# Fitting a nanobody to a Paramecium glutaredoxin domain

A lysine stands out from a helix just beyond the Cys-Pro-Tyr-Cys motif of the target, a glutaredoxin domain-containing protein from Paramecium. The starting binder, a nanobody, surrounded it with glutamates and aromatic rings. All structures and outcomes here were computed rather than measured, so read every effect on binding as a prediction.

Target sequence: MGGNSSNIMKPEEIKSEKTVVVYGSDNCPYCFKVKKIFEELNVQIDYRNVDENKNYDEEKQKLMTFLKYDTIPLVFIKNQFIGGCSNVKELEAKGELLNKVQ

Starting binder: EVQLVESGGRLVRTGGSLRLSCAASGDTDSIDFMGWFRQAPGKEREVVAEIDWSSGTTWHADFVKGRFTISRDNAKNTVYLQMNSLKPEDTAVYYCAAEDLFNTGDEYDHWGQGTQVTVSS

Predicted complex (target, then binder):
């Protein structure tokens, strides 16, 4: 780093071929659960593993700064920040998760 | 209602092995995830391993990878924790827990009473 000022990233800057983007870690039990929830719905996700990709870790940190949100997973549907595992679970419990993905 | 009963905790030597069992009864059709947690004296409770009930896919915390394995026997509604290469640091009360299909929180819904594992030199 240079003296550049931007240390944020807005959700609309996320570029993905998938409707659902998740920033997470394989050493995170909540990230495991989010993956299983989408798998059971047959929804393909863009899972961005922050332990394996430095760019994804940097994106995660910039998104966290913008969102004022400091835990993983970070879940986005159609570039809208949904929250973490509990927020995904809430949508699934209401039967609304698939509707959000469409 | 789901009831969980753990068994198998005991004193073992460093390097030893132990298998914990957790029998689930009641409305087991509502279970989405099951897991093993542990709490050592003076420490926060921590997740050890989890299993997705429908697929059987498992997750293990890094501090037990290669040593502990969660598994299930659907016919007996029982979850196991196989613990190998035990260390004194594994000394804790081990809890079985179950999370229901429509759980919306971060905490598991049902908890056993715990089983003590003690690892000595």
């Amino acid at each position: 780093m240079g003296g550049n000022s931007s240390n944020i990233m807005k959700p609309e800057e996320i570029k993905s071929e998938k409707t659902v983007v998740v920033y997470g870690s394989d050493n995170c039990p909540y990230c495991f659960k989010v993956k299983k929830i989408f798998e059971e719905l047959n929804v393909q996700i863009d899972y961005r593993n922050v332990d394996e990709n430095k760019n994804y870790d940097e994106e995660k940190q910039k998104l966290m700064t913008f969102l004022k949100y400091d835990t993983i997973p970070l879940v986005f549907i159609k570039n809208q920040f949904i929250g973490g595992c509990s927020n995904v679970k809430e949508l699934e419990a209401k039967g609304e998760l698939l509707n959000k993905v469409q | 209602e789901v009831q969980l009963v753990e068994s198998g905790g005991r004193l073992v030597r460093t390097g030893g092995s132990l298998r914990l069992s957790c029998a689930a009864s009641g409305d087991t059709d509502s279970i989405d995830f099951m897991g093993w947690f542990r709490q050592a004296p003076g420490k926060e409770r921590e997740v050890v391993a989890e299993i997705d009930w429908s697929s059987g896919t498992t997750w293990h915390a890094d501090f037990v990878k290669g040593r502990f394995t969660i598994s299930r026997d659907n016919a007996k509604n029982t979850v196991y924790l196989q613990m190998n290469s035990l260390k004194p640091e594994d000394t804790a009360v081990y809890y079985c827990a179950a999370e229901d299909l429509f759980n919306t929180g971060d905490e598991y819904d049902h908890w056993g009473q715990g089983t003590q594992v003690t690892v000595s030199s």

Numbering runs sequentially along each chain, not by an antibody scheme, making that lysine Lys33. The binder approached mainly through its three variable loops, CDR1 to CDR3. Each variant was built on, and compared with, the best design so far, called the template.

## 1. G105E and Y108L

In CDR3, Gly105 made a backbone hydrogen bond to target Lys89, and Tyr108 rested against target Lys33. Together, these changes had a neutral influence on predicted binding. Glu105 kept the bond, which needs no particular side chain, while Leu108 only grazed the target's Lys33. The template stayed.

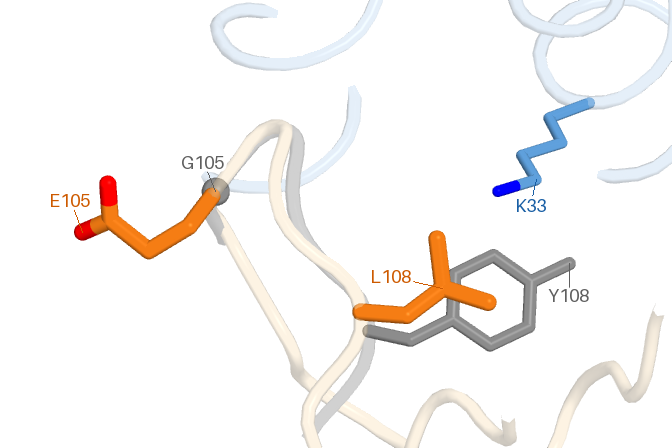
G105E and Y108L are shown with target Lys33, with old side chains gray, new ones orange and target residues blue. These views use one predicted model apiece and draw its polar contacts as dashes; the text follows the consensus of the predictions, so the two can differ.

## 2. F33V and G105R

Phe33 in CDR1 lay against target Phe32, Lys33 and Lys36, while binder Gly105 bonded to target Lys89. With both changed, the predicted hold was looser. The binder shifted, leaving Val33 just brushing target Lys33 and Arg105 just brushing target Ser86. New contacts, including a salt bridge from binder Asp32 to target Lys89, apparently did not compensate.

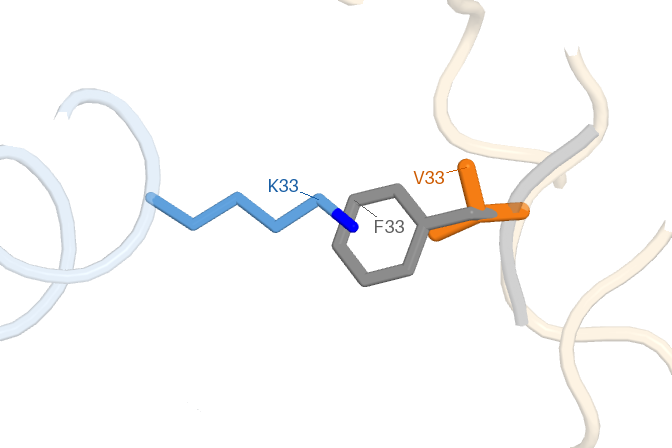
F33V is shown beside target Lys33, with the old binder laid onto the new pose.

## 3. G105P and D106Q

Next to Gly105 and its bond to target Lys89, the binder's Asp106 leaned on target Tyr30. Swapping in proline and glutamine gave a much weaker predicted binder. It could not be placed reliably, so contacts offer no explanation. Proline restricts the backbone and lacks an amide hydrogen, which may have disturbed CDR3.

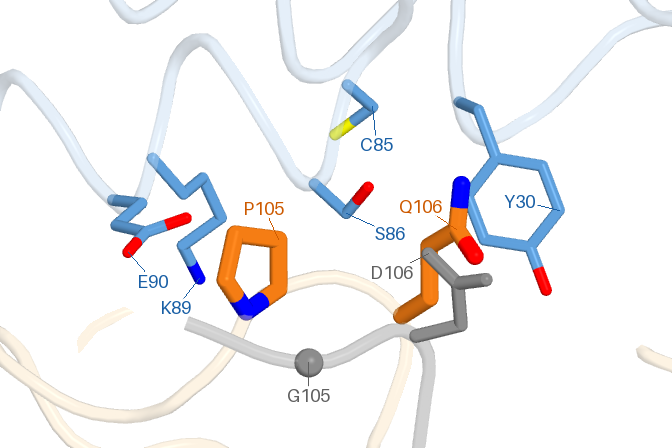
G105P and D106Q are shown with target Tyr30, Cys85, Ser86, Lys89 and Glu90.

## 4. L101R and F102G

In CDR3, Leu101 had no lasting contact, and Phe102 sat against target Ala93. The changes favored predicted binding, and this variant became the template. Arg101 formed a salt bridge with target Glu40, while Gly102 hardly reached target Ala93. The new charge pair plausibly helped, though removing the ring may also have contributed.

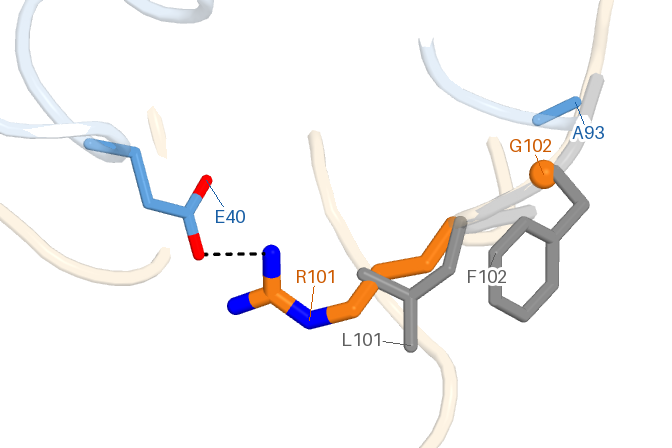
L101R and F102G are shown with target Glu40 and Ala93.

## 5. F33E and T58M

The binder's Phe33 covered target Phe32, Lys33 and Lys36, whereas Thr58 in CDR2 only skimmed target Phe32. After these changes, the modeled hold was far looser, and no dependable arrangement emerged. Glutamate might seem a natural partner for lysines, but their long hydrocarbon stems may be better served by a ring.

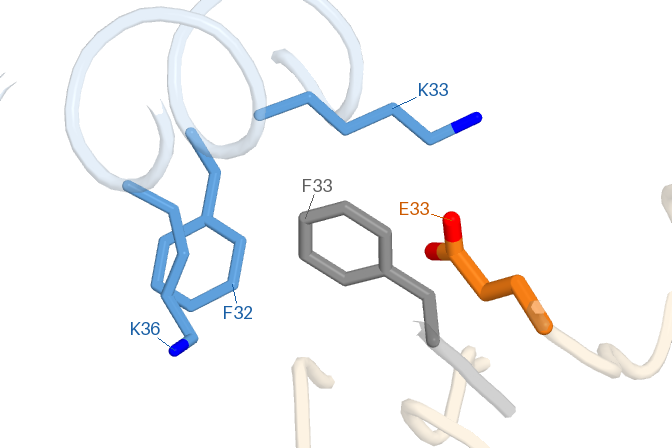
F33E is shown with target Phe32, Lys33 and Lys36.

## 6. S55Q and D106F

Ser55 in CDR2 grazed target Lys36, and Asp106 in CDR3 met target Tyr30. With both replaced, the binder ended up weaker in the prediction. Gln55 lightly touched target Lys36, Glu39 and Glu40, and Phe106 lay against target Tyr30 and Ser86. These added contacts do not explain the decline.

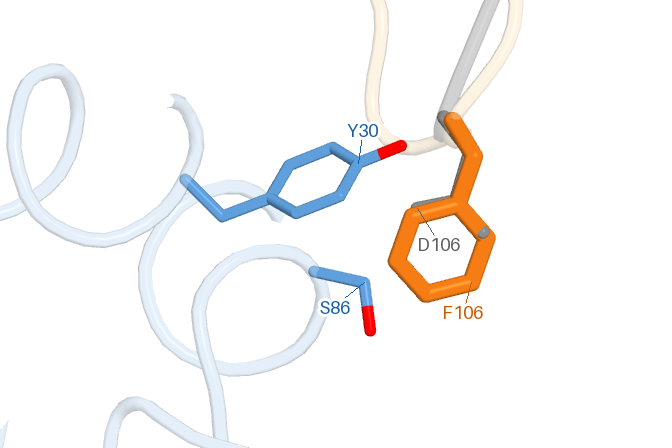
D106F is shown with target Tyr30 and Ser86.

## 7. N103S and Y108V

In CDR3, Asn103 brushed target Lys89, and Tyr108 pressed on target Lys33. This pair of changes disfavored predicted binding. Ser103 kept the faint contact, but Val108 had no consistent partner. Lost packing may have mattered, although variant 1 gave up the same ring without a net cost.

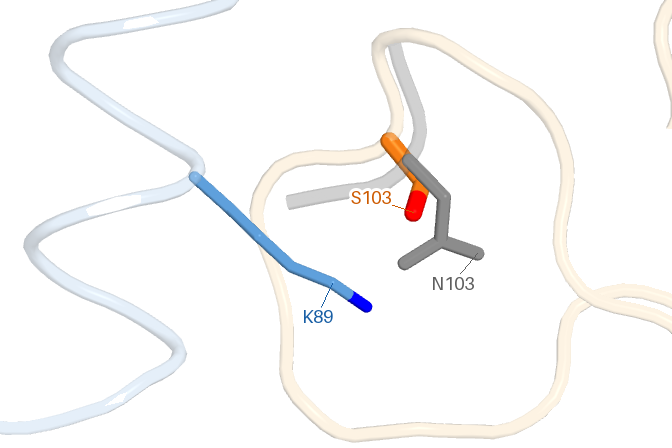
N103S is shown with target Lys89.

## 8. G105R and D106G

The binder's Gly105 and Asp106 engaged target Lys89 and Tyr30, respectively. Changing them loosened the predicted hold. Arg105 found no stable partner, Gly106 scarcely reached target Tyr30, and binder Arg101 lost its bridge to target Glu40. That loss suggests the disturbance spread along CDR3.

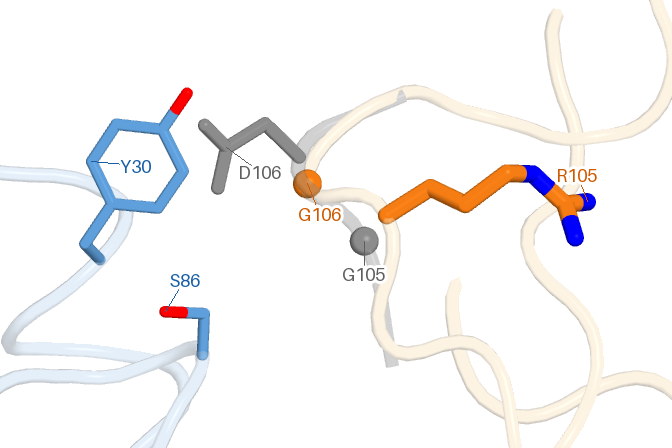
G105R and D106G are shown with target Tyr30 and Ser86.

## 9. E50L and E99Y

Glu50 in CDR2 and Glu99 in CDR3 both formed salt bridges with target Lys33, and Glu99 also paired with target Lys89. Swapping in leucine and tyrosine left a far weaker predicted binder, with no trustworthy placement. Removing both negative charges probably left the target's lysines poorly compensated.

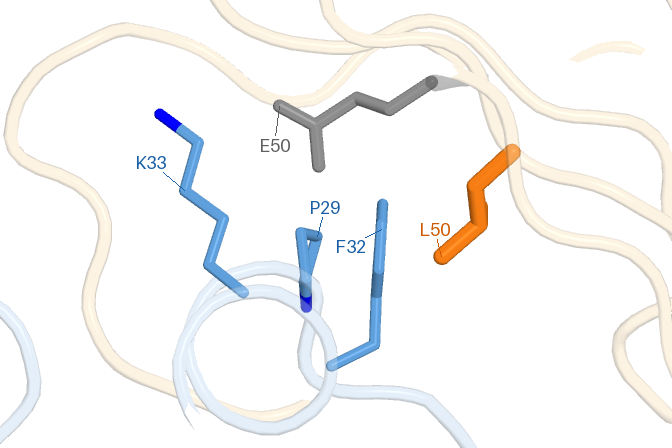
E50L is shown with target Pro29, Phe32 and Lys33.

## 10. T57M and Y108H

Thr57 in CDR2 nestled against target Phe32 and Lys36, and binder Tyr108 against target Lys33. The changes worked against modeled binding. Met57 retained only target Phe32, and His108 barely met target Lys33. Binder Asp52 also sat near target Glu40, so charge repulsion may have compounded the thinner packing.

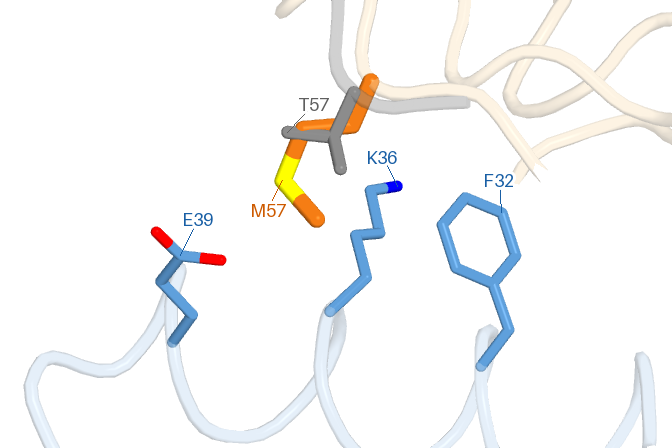
T57M is shown with target Phe32, Lys36 and Glu39.

## 11. T58N and W59M

In CDR2, Thr58 skimmed target Phe32, while Trp59 spread over target Asn27, Cys28, Pro29 and Phe32 and hydrogen-bonded to the Asp26 backbone. With both changed, the predicted hold was far looser. Asn58 remained marginal, and Met59 touched only target Phe32. The binder's Glu50 and Arg101 also lost their salt bridges. Methionine probably could not replace the broad indole ring and its hydrogen-bond donor.

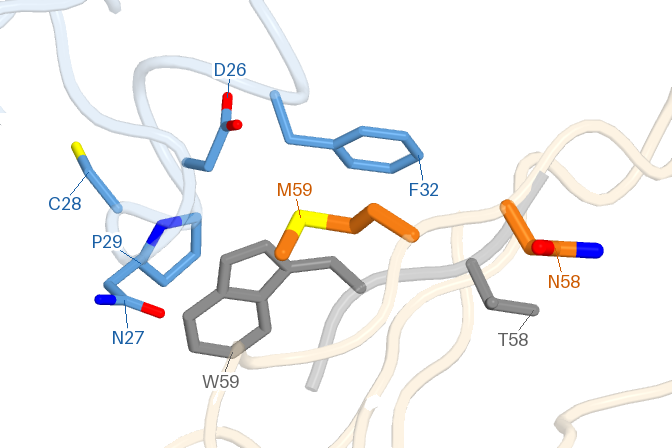
T58N and W59M are shown with target Asp26, Asn27, Cys28, Pro29 and Phe32.

## 12. D52Y and W59V

Asp52 in CDR2 lay against target Lys36, and binder Trp59 covered the patch around target Pro29. Putting in tyrosine and valine produced a much weaker predicted binder whose position was uncertain. Losing the indole is again a plausible cause, though the bulky tyrosine may share the blame.

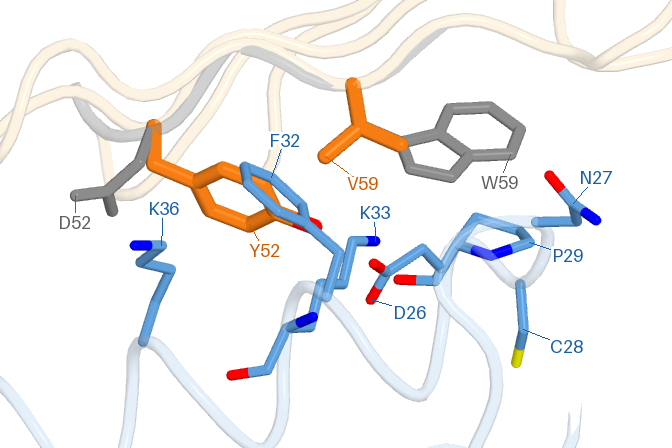
D52Y and W59V are laid onto the earlier design's pose, with target Asp26 to Pro29, Phe32, Lys33 and Lys36.

## 13. F33Y and T104Y

Binder Phe33 contacted target Phe32, Lys33 and Lys36, and Thr104 in CDR3 contacted target Glu90. The two tyrosines strongly disfavored predicted binding. Tyr104 spread across target Lys89, Glu90 and Ala93, but Tyr33 lost target Lys36. The binder also lost Arg101's salt bridge and Tyr108's packing, suggesting that the added bulk upset the surrounding fit.

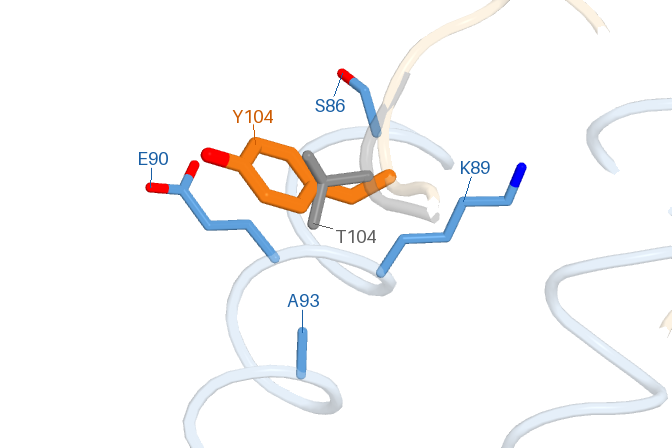
T104Y is shown with target Ser86, Lys89, Glu90 and Ala93.

## 14. T57S and G105S

Binder Thr57 rested on target Phe32 and Lys36, and binder Gly105 bonded to target Lys89. With serine at both positions, the predicted hold was tighter, and this variant became the template. Both serines preserved the earlier contacts, which therefore leave the gain unexplained.

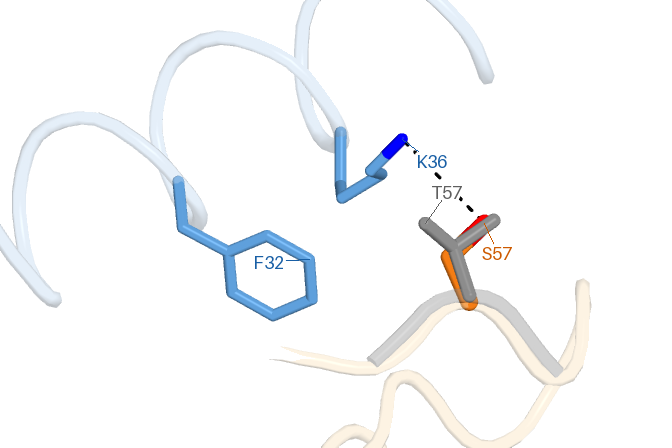
T57S is shown with target Phe32 and Lys36.

## 15. E99K and N103E

In CDR3, Glu99 bridged target Lys33 and Lys89, while Asn103 grazed the latter. After these swaps, the binder ended up far weaker in the prediction and could not be positioned with confidence. Lys99 would presumably repel both target lysines, and the new glutamate nearby did not rescue the variant.

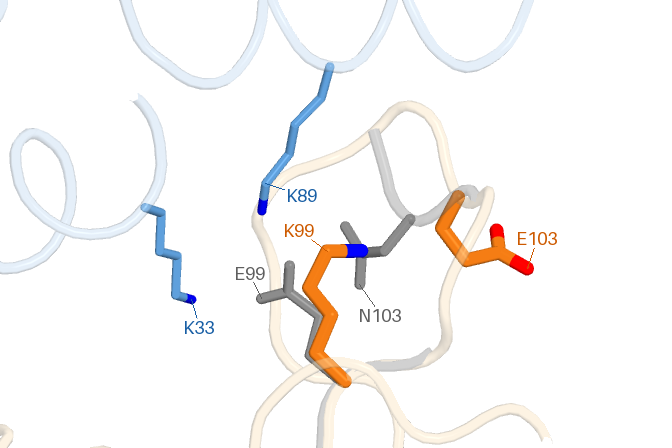
E99K and N103E are laid onto the earlier design's pose, with target Lys33 and Lys89.

## 16. S57T and G102F

Binder Ser57 sat against target Phe32 and Lys36, and binder Gly102 hardly touched target Ala93. Restoring the starting residues disfavored computed binding. Thr57 made the same contacts, but Phe102 did not regain its old resting place. An unpartnered ring may have been costly, though its effect cannot be separated from threonine's.

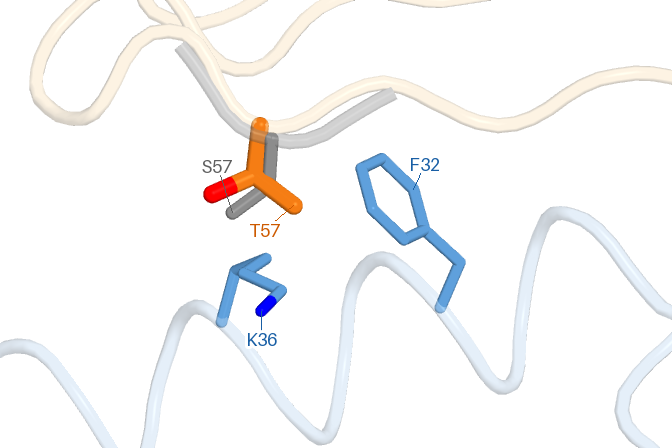
S57T is shown with target Phe32 and Lys36.

## 17. F33I and S57I

The binder's Phe33 and Ser57 shared target Phe32 and Lys36, with the ring also covering target Lys33. With two isoleucines, the expected hold was far looser. Ile33 kept the lysines but lost target Phe32, and Ile57 only brushed target Phe32 and Glu39. These branched side chains probably fitted the helix poorly, despite a new salt bridge from binder Asp32 to target Lys36.

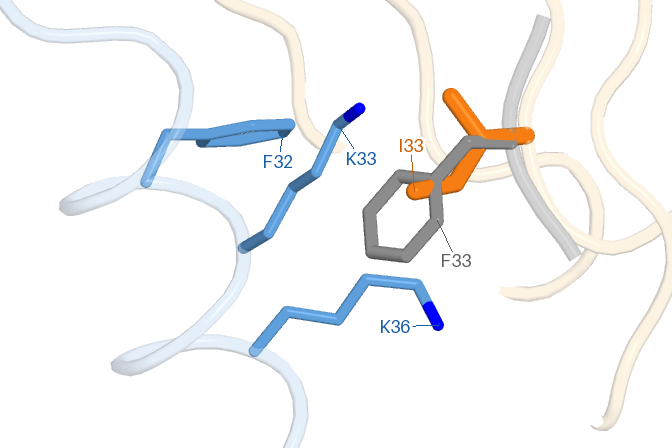
F33I is shown with target Phe32, Lys33 and Lys36.

## 18. E50Q and S54K

In CDR2, Glu50 paired with target Lys33, while Ser54 by now only grazed target Glu40. Swapping in glutamine and lysine gave a stronger predicted binder, which became the template. Gln50 hydrogen-bonded to the backbone of target Pro29 and rested on target Phe32. Lys54 lay along target Glu40 and formed a salt bridge with it. Together, these gains apparently outweighed the lost charge pair.

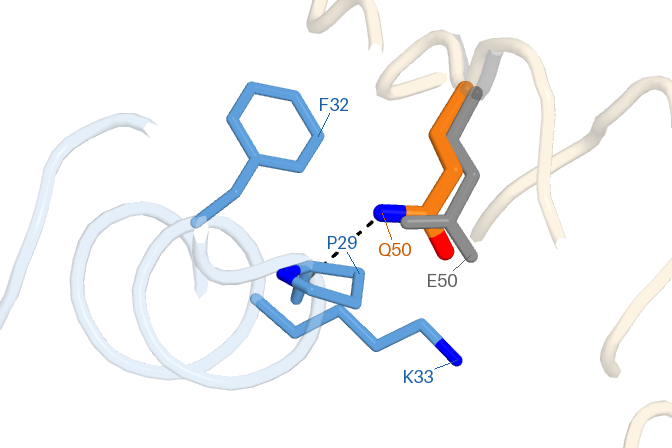
E50Q is shown with target Pro29, Phe32 and Lys33.

## 19. Q50E and R101L

Binder Gln50 engaged target Pro29 and Phe32, while Arg101 in CDR3 no longer had a steady contact. Reverting both loosened the predicted hold. Glu50 recovered its bridge to target Lys33, Leu101 found no partner, and binder Ser57 lost a hydrogen bond to target Lys36. Glutamine may suit position 50 better, or arginine may have helped through longer-range attraction.

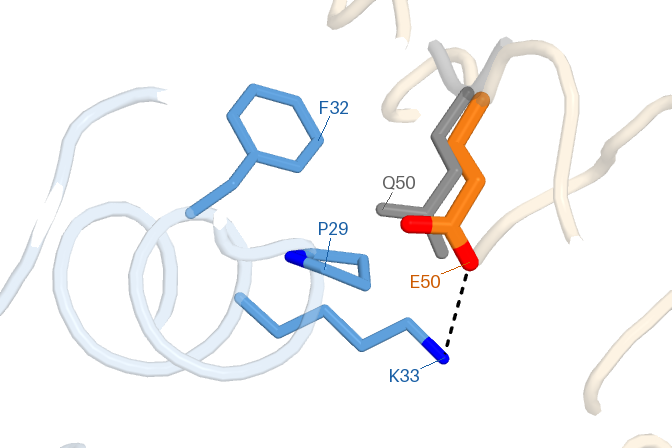
Q50E is shown with target Pro29, Phe32 and Lys33.

## What this target wants from a binder

Variant 18 was the best overall, carrying E50Q, S54K, T57S, L101R, F102G and G105S. It was predicted to bind far better than the starting design, with a confidently modeled interface.

Final binder: EVQLVESGGRLVRTGGSLRLSCAASGDTDSIDFMGWFRQAPGKEREVVAQIDWKSGSTWHADFVKGRFTISRDNAKNTVYLQMNSLKPEDTAVYYCAAEDRGNTSDEYDHWGQGTQVTVSS

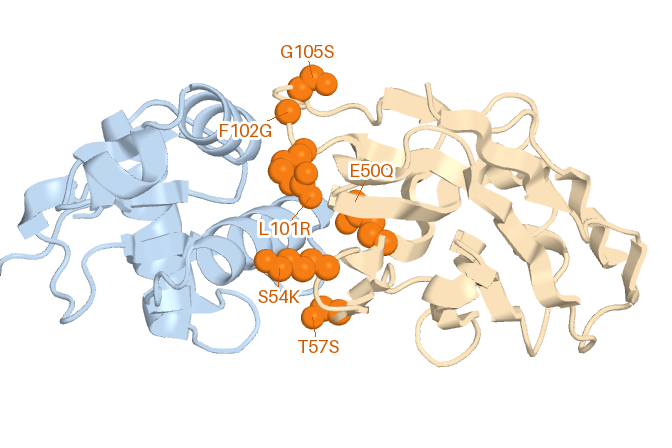
The whole final complex is shown with the target pale blue, the binder pale orange and side chains that differ from the start as orange spheres.

The predictions favor an aromatic core on the binder: Phe33 against target Phe32, Lys33 and Lys36, and Trp59 across the patch around target Pro29. They also favor an acidic residue at binder position 99, between target Lys33 and Lys89. Every variant that altered one of these three positions fared worse, usually by a wide margin.

Around that core, the predictions favor a positive charge near target Glu40, supplied first by binder Arg101 and later by Lys54. The preferred binder also had neutral, polar glutamine at 50, small serine at 57, glycine at 102, and serine at 105, preserving the backbone bond to target Lys89.

They argue against bulky hydrophobic residues at binder position 57, arginine or proline at 105, and replacing Asp106 beside target Tyr30. The binder's Tyr108 seems worth keeping, though less clearly. Because the changes always came in pairs, each single-position preference remains an inference.